Substitutions in a minibinder against a PemK/MazF family toxin

The target is a PemK/MazF family toxin of a type II toxin-antitoxin system from Pseudomonadota.

Target sequence: MRWWPEPMAGDIAWCHFPDNVHPKPKPRPALIILTKEDDEGRIFVSVAYGTSQKTDRLYRGEFRVTKGEHPAAYASAGLSYDTKFDLSKTLDLPYNDDYFSVPNHAPHGQIPKLGTLHPSMVRIAAAAFAATRKQA

Starting minibinder: MTKRELEKMLIKKFLSERKELKERFGKVNDAEFMIDFVKENKEDLRKVEKDNSEVGKLLFNMAVIVIDMDPSSDFVGFDFQDLLKILKED

Folding the sequences together gives this model.
Amino acid sequence: MRWWPEPMAGDIAWCHFPDNVHPKPKPRPALIILTKEDDEGRIFVSVAYGTSQKTDRLYRGEFRVTKGEHPAAYASAGLSYDTKFDLSKTLDLPYNDDYFSVPNHAPHGQIPKLGTLHPSMVRIAAAAFAATRKQA
Amino acid sequence: MTKRELEKMLIKKFLSERKELKERFGKVNDAEFMIDFVKENKEDLRKVEKDNSEVGKLLFNMAVIVIDMDPSSDFVGFDFQDLLKILKED
Repeated sequence: MRWWPEPMAGDIAWCHFPDNVHPKPKPRPALIILTKEDDEGRIFVSVAYGTSQKTDRLYRGEFRVTKGEHPAAYASAGLSYDTKFDLSKTLDLPYNDDYFSVPNHAPHGQIPKLGTLHPSMVRIAAAAFAATRKQA
Repeated sequence: MTKRELEKMLIKKFLSERKELKERFGKVNDAEFMIDFVKENKEDLRKVEKDNSEVGKLLFNMAVIVIDMDPSSDFVGFDFQDLLKILKED
């Protein structure tokens, strides 16, 4: 088991989101929201799920990065498809090779980084996160 | 000091200063605070800046920590690209 070095919130990671069907599902873009370190220096991350499905419709807590609307952000995030992220459905995962793998061609070296949240999307992403945290 | 250590120091400083403002005034104007923080810490932020995305991630990190810990924050009321312009001023 390999533990990855600490990432930063705003990194787009290459994440095998756990499900009940596959031992290691196909990886997807994941937006890192928060990081934590345990007493042994092991890194845990809260990640938001990225999907290329139904990117023409956004629900509360979602934002999207598309090649047409946000070409610089799309490229910066390392995306191959228009993608939306759902900040209402964050998942806490160990930052290790059970859940994160190095993307094809290792665009950022031997770490599970696909890309980075572009500065132009920071307000939109933060607003999506805030929407999931606010009560009436 | 490594870049990562500097980033963690800046996050810790940001959160500490925000806590002090909240204790003194009962609330924080997060847009004004972020602008002031960027102006006061230009030299350290420029050391983080490899490209605009690195400072953008640092500011995003600060924002999401505040939003998570303080649901009353108004942290989404400003454009982070305006902060990057401040960093390029002499």

All structures and binding effects described here are predicted by computer, and none has been measured in a laboratory.

Q: The first round makes D68Y in the binder's third helix. How does it compare with the parent sequence, meaning the best design so far?

A: Predicted binding is reduced. D68 lies against the target's L34 and F129 and forms a salt bridge with its R133. Tyrosine touches the same residues, and binder V64 gains contact with L34, but a neutral ring cannot pair charges with arginine. The missing salt bridge is the likely cost, and D68 stays.

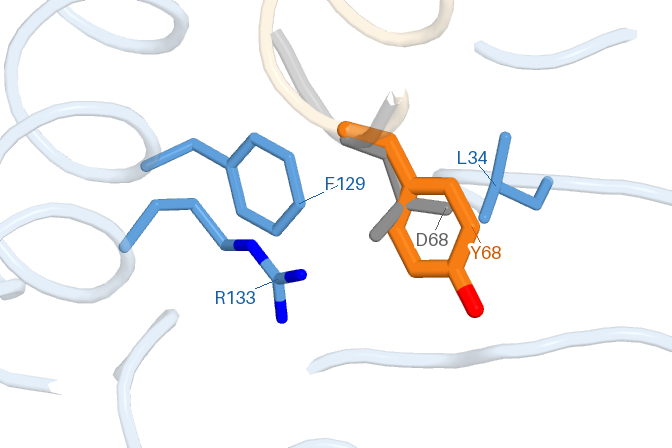
D68Y beside target L34, F129 and R133, with the old side chain in gray, the new one in orange and target residues in blue. Each close-up shows one of several predicted models, with close polar atoms joined by dashes; the text goes by what most predictions agree on, which may be fewer bonds.

Q: What does V64M do, one turn earlier in that helix?

A: It leaves predicted binding essentially unchanged. Valine rests on target I33 and F129. The longer, flexible methionine also reaches A126, while binder L58 loses contact with target M8. The extra reach brings no net benefit, so valine remains.

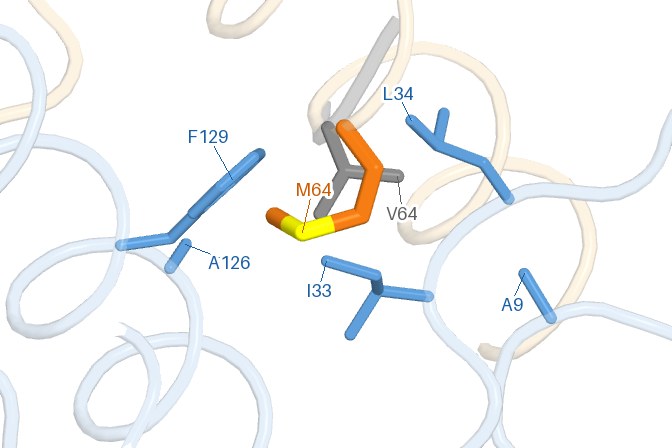
V64M with target A9, I33, L34, A126 and F129.

Q: How does the binder respond to K8F in its first helix?

A: Predicted binding is greatly reduced. K8 forms a salt bridge with E6, in a loop of the target, and phenylalanine has no charge to offer that glutamate. The variant cannot be placed reliably on the target, so its contacts are unknown, but the result suggests that the charge pair matters. Lysine is retained.

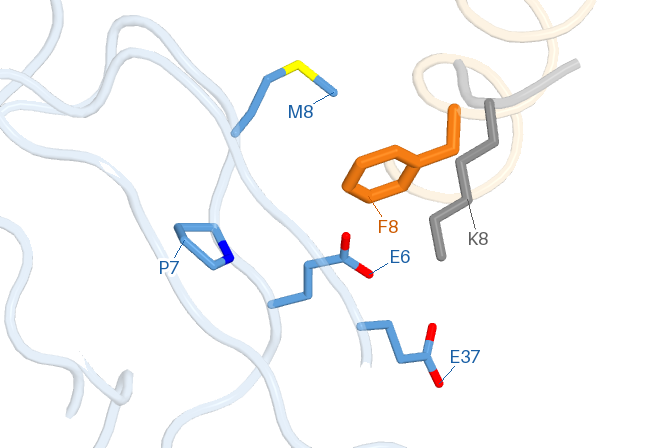
K8F with target E6, P7, M8 and E37.

Q: Back in the third helix, what comes of I67V?

A: This substitution reduces predicted binding. I67 fits against A126, F129, A130 and R133, at the end of a target helix. Valine, one carbon shorter, no longer reaches A126. Elsewhere, binder S53 picks up target P119 and binder R4 stops packing against target E6. A less complete fit at position 67 plausibly explains the decline, and I67 stays.

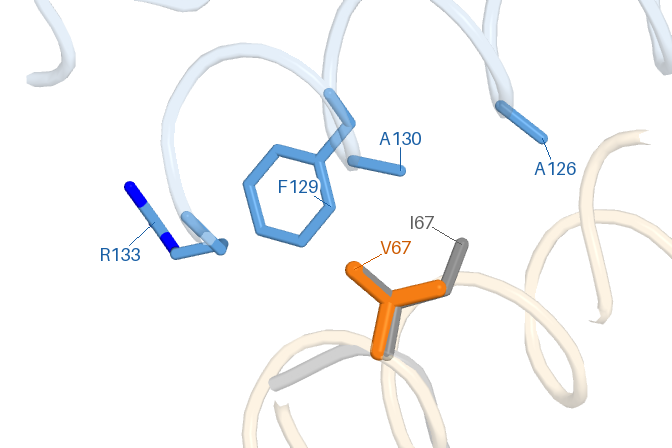
I67V with target A126, F129, A130 and R133.

Q: And if the substitution is V64A?

A: Predicted binding is improved. Alanine keeps valine's contact with target F129 while making less of target I33, so added packing is not the explanation. Alanine suits a helix better than the branched valine does, and its small size may let the surfaces settle together. Since methionine was tolerated, size alone is unlikely to be the whole reason. V64A enters the parent sequence.

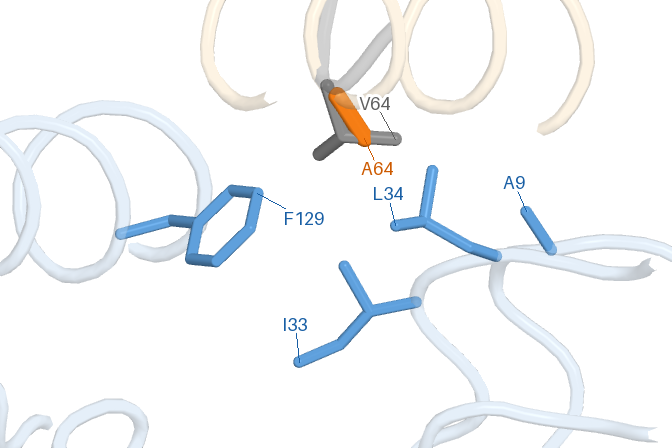
V64A with target A9, I33, L34 and F129.

Q: What follows from D70Y, at the end of the binder's third helix?

A: Here predicted binding is sharply reduced. D70 has no consistent contact with the target, yet the tyrosine variant has no dependable docked position. The contacts do not explain this, though a bulky ring might disturb the end of the helix. D70 is kept.

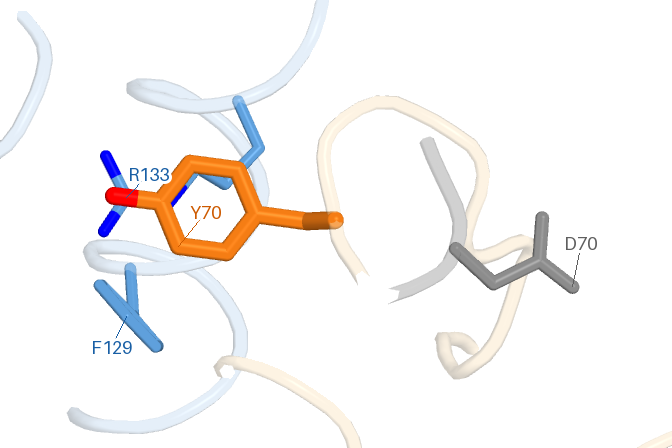
D70Y laid onto the earlier design's pose, with target F129 and R133.

Q: The next round makes P71G in the adjoining binder loop. What is the effect?

A: Predicted binding is reduced. Proline only brushes target R133 and K134, and glycine brushes R133 alone. Binder F80 gains contact with target R123, but binder S73 loses a backbone hydrogen bond to target K134. Exchanging a rigid residue for a flexible one may loosen the loop in this sequence. The substitution is set aside.

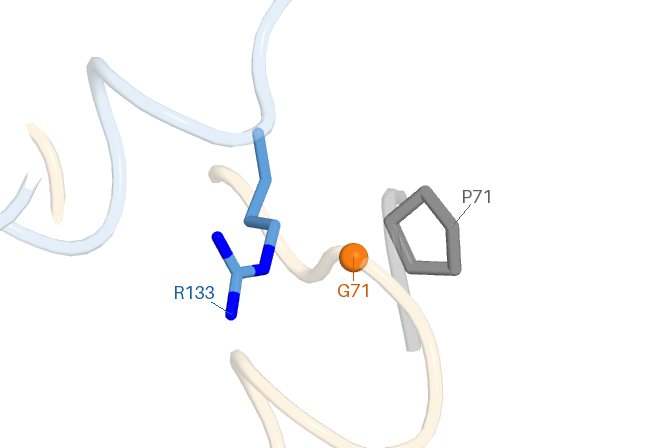
P71G with target R133.

Q: How does S73K fare in the same loop?

A: It greatly reduces predicted binding. The serine makes the backbone hydrogen bond to target K134, and with lysine no reliable arrangement of the complex emerges. The loop, as it stands in this parent sequence, may be unable to position a long, positive side chain near target R133 and K134. Serine stays in place.

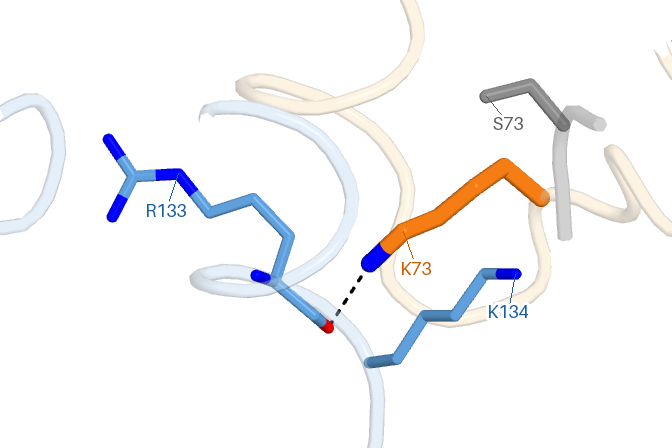
S73K with target R133 and K134.

Q: What happens with I67H in the binder's third helix?

A: The result is a large reduction in predicted binding. Isoleucine supplies a nonpolar surface to target A126, F129, A130 and R133, whereas the histidine variant settles into no trustworthy pose. A flat, polar ring is probably a poor match for this largely hydrophobic patch, and it is not adopted.

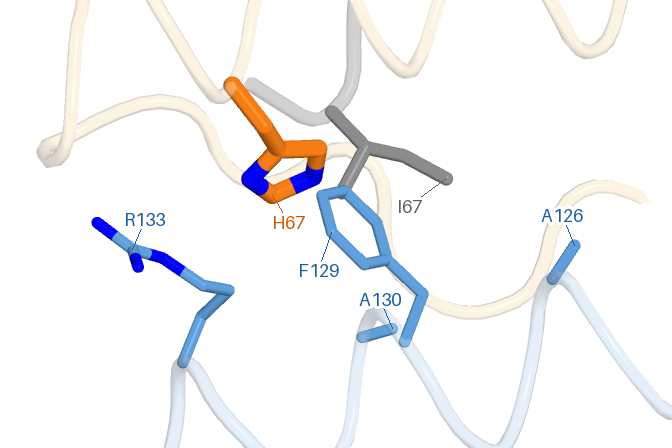
I67H with target A126, F129, A130 and R133.

Q: What about I67F at that same position?

A: Predicted binding is again greatly reduced, and the binder's placement is uncertain. Phenylalanine is hydrophobic, so polarity alone cannot account for the results here. Taken with valine and histidine, it suggests that the patch around target A126 and F129 selects for shape, with valine too short and rings too broad. I67 remains.

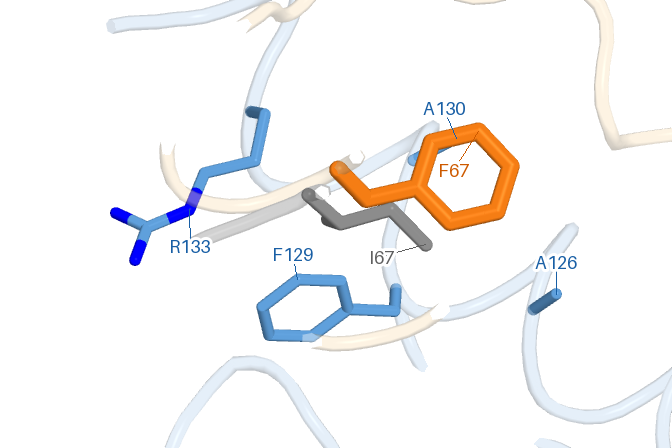
I67F with target A126, F129, A130 and R133.

Q: This round combines two substitutions in the binder's loop, P71G and F78L. How does the pair do?

A: Together they improve predicted binding. G71 gives up proline's faint contacts, and L78 only grazes target R123, as F78 did. Binder V76 now sits against target A127 and binder F80 against R123, while binder S73 loses its hydrogen bond to target K134. P71G alone was unfavorable in the same parent sequence, so F78L makes the difference when glycine is present, perhaps by changing how the loop packs. F78L is not tested alone, and both are carried forward.

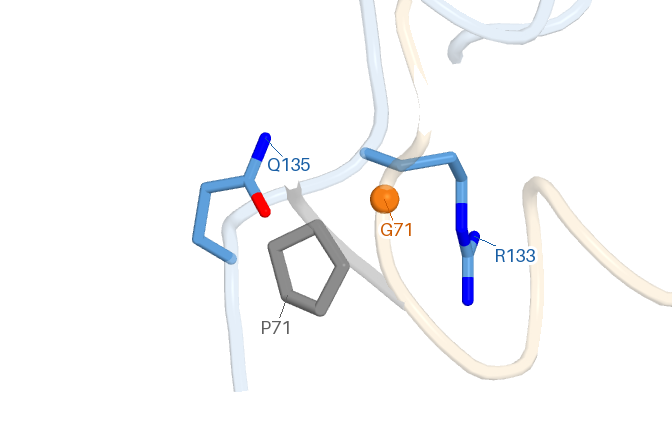
P71G with target R133 and Q135.

Q: What does G56S bring, early in the binder's third helix?

A: Predicted binding is improved. Glycine, with no side chain, makes only glancing contact with target V122. Serine leans on P119 at the start of the target helix, although a contact between binder A64 and target I33 drops away. The small side chain probably fills a gap, and replacing glycine may also steady the binder's helix. G56S joins the parent sequence.

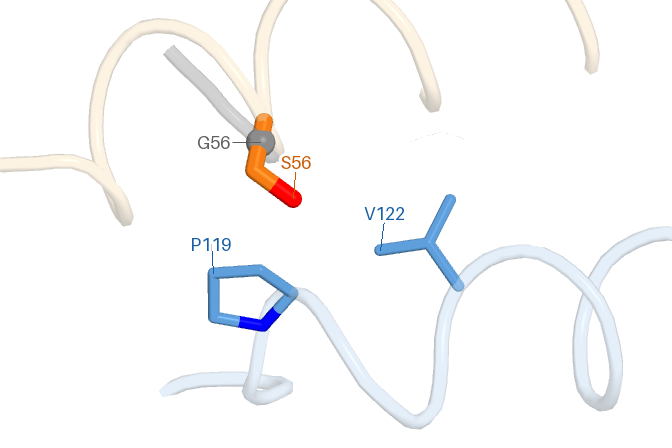
G56S with target P119 and V122.

Q: What is the outcome of K57E with F60Y, both in that helix?

A: The pair greatly reduces predicted binding. K57 lies along target M8, G10 and T116, hydrogen-bonds to T116 and forms a salt bridge with D11, despite the like charge of target K113 nearby. F60 nestles among target A9, G10, L117, V122 and A125. The variant gives no reliable complex to inspect. Glutamate could repel D11, and tyrosine could push a hydroxyl into a nonpolar pocket, but the two effects cannot be separated. Neither substitution is kept.

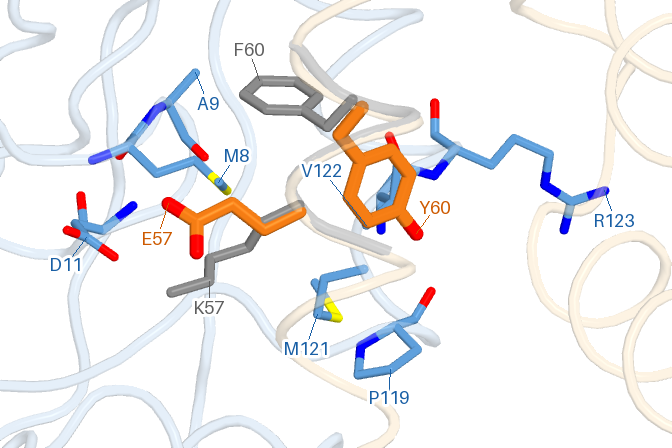
F60Y and K57E laid onto the earlier design's pose, with target M8, A9, D11, P119, M121, V122 and R123.

Q: How does F80L, in the binder's fourth helix, compare with the parent sequence?

A: Predicted binding is reduced. The phenylalanine ring spans target V122 and R123, while leucine reaches only V122. Binder L84 also loses its contact with target P119. The broader side chain seems to cover this stretch of the target helix better, so F80 stays.

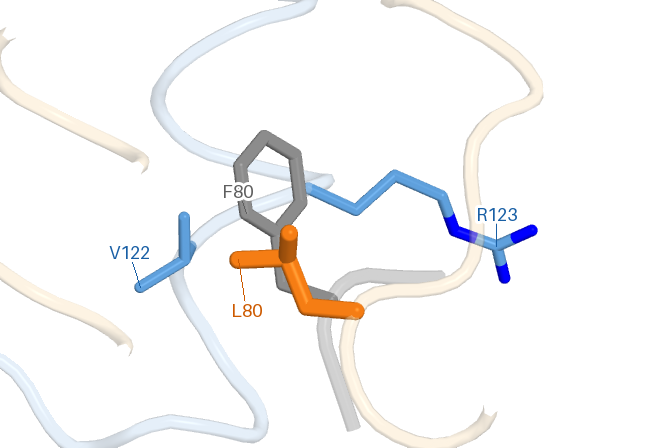
F80L with target V122 and R123.

Q: What if D68M in the binder's third helix is paired with Q81R in its fourth?

A: A large reduction in predicted binding follows. Methionine touches target L34, F129 and R133 but, like tyrosine earlier, forms no salt bridge. Q81 rests against target P119 and S120, whereas arginine finds no lasting partner, and binder F80 slips off target R123. The result fits a preference for aspartate at 68, though either substitution could account for much of the loss. Both are discarded.

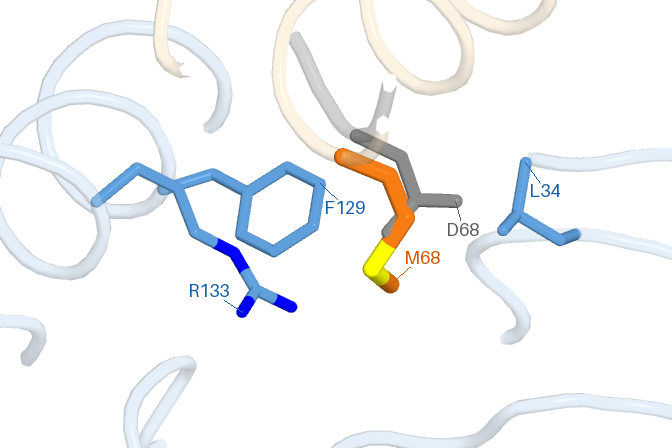
D68M with target L34, F129 and R133.

Q: Returning to the binder's loop, what does G71Y do?

A: It reduces predicted binding. Glycine at most skims target R133 and K134, while tyrosine lies against R133 and the terminal A136, so the added contact does not explain the outcome. With L78 present, the loop may benefit from backbone angles that glycine adopts more easily. G71 is retained.

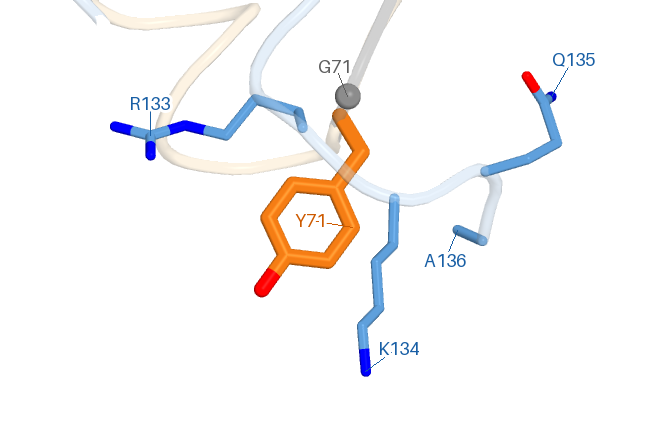
G71Y with target R133, K134, Q135 and A136.

Q: S73K is now made in a parent sequence that has since acquired P71G, F78L and G56S. What is the result?

A: This time predicted binding is improved. Serine now has only slight contact with target A130, and its bond to K134 is already gone. Lysine hydrogen-bonds to the backbone of target A130 and R133, and binder D70 gains a backbone-to-backbone hydrogen bond with target A136. Carbonyl oxygens at the end of a helix are natural partners for a positive amino group. The altered loop may now let lysine reach them, though no single earlier substitution can be credited for the reversal. S73K is carried forward.

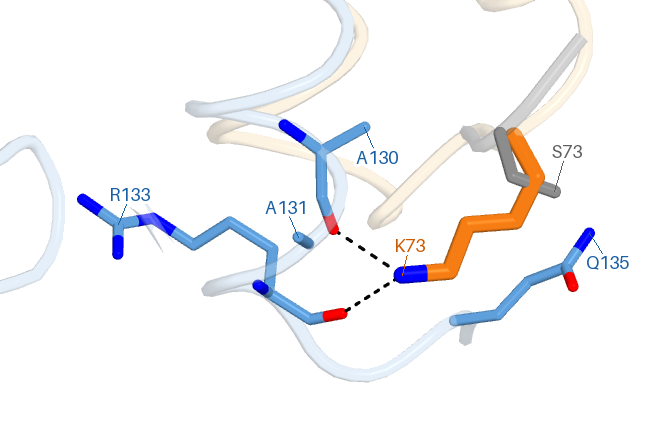
S73K with target A130, A131, R133 and Q135.

Q: What comes of V76A, further along the binder's loop?

A: Predicted binding is about unchanged. Valine sits against target A127, whereas alanine only lightly touches A127 and R123. Binder K73 meanwhile gains packing against target A130, which may offset the loss. The parent sequence keeps V76.

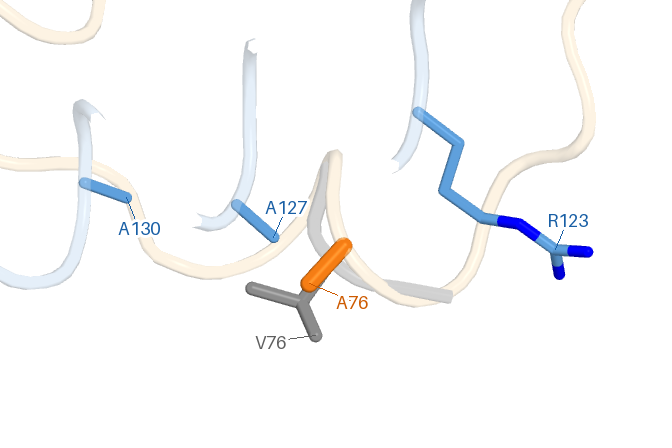
V76A with target R123, A127 and A130.

The best design overall carries G56S, V64A, P71G, S73K and F78L. Its predicted binding is greatly improved over the start, and its interface is modelled with confidence.

Final minibinder: MTKRELEKMLIKKFLSERKELKERFGKVNDAEFMIDFVKENKEDLRKVEKDNSEVSKLLFNMAAIVIDMDGSKDFVGLDFQDLLKILKED

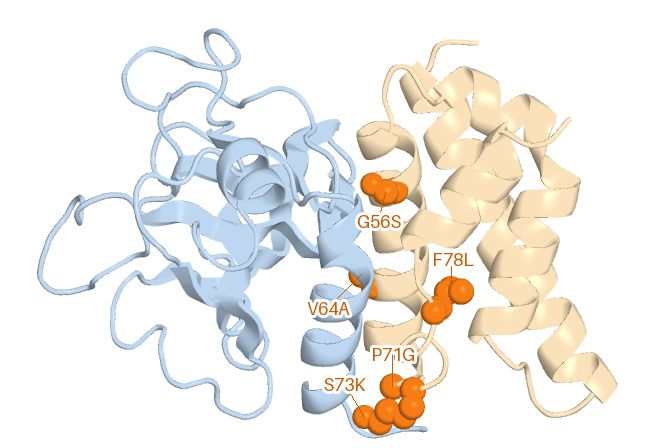
The whole final complex, with the target in pale blue, the binder in pale orange and the side chains that differ from the start as orange spheres.

Against this target, the predictions favor closely fitted side chains along the helix that begins at P119. On the binder, that means isoleucine at 67 against target A126, F129 and A130, phenylalanine at 80 over V122 and R123, alanine at 64 beside F129, and serine at 56 against P119. Binder F60 occupies the pocket near target L117 and V122, while binder Q81 and L84 help cover P119, though these three are never varied alone.

Around that packing, the predictions favor complementary charges: binder K8 with target E6 and E37, and binder D68 with target R133. The final model also pairs binder R4 with target E6 and binder K57 with target D11. Lysine at 73 can engage the target's backbone at A130 and R133, but it is favored only in the later sequence containing G71, L78 and S56.

The predictions argue against rings or valine at 67, leucine at 80, phenylalanine at 8, and tyrosine at 68, 70 or 71, as well as the pairs K57E with F60Y and D68M with Q81R. Extra contact alone is no guarantee of better predicted binding, and a loop substitution needs to be judged in the sequence that surrounds it.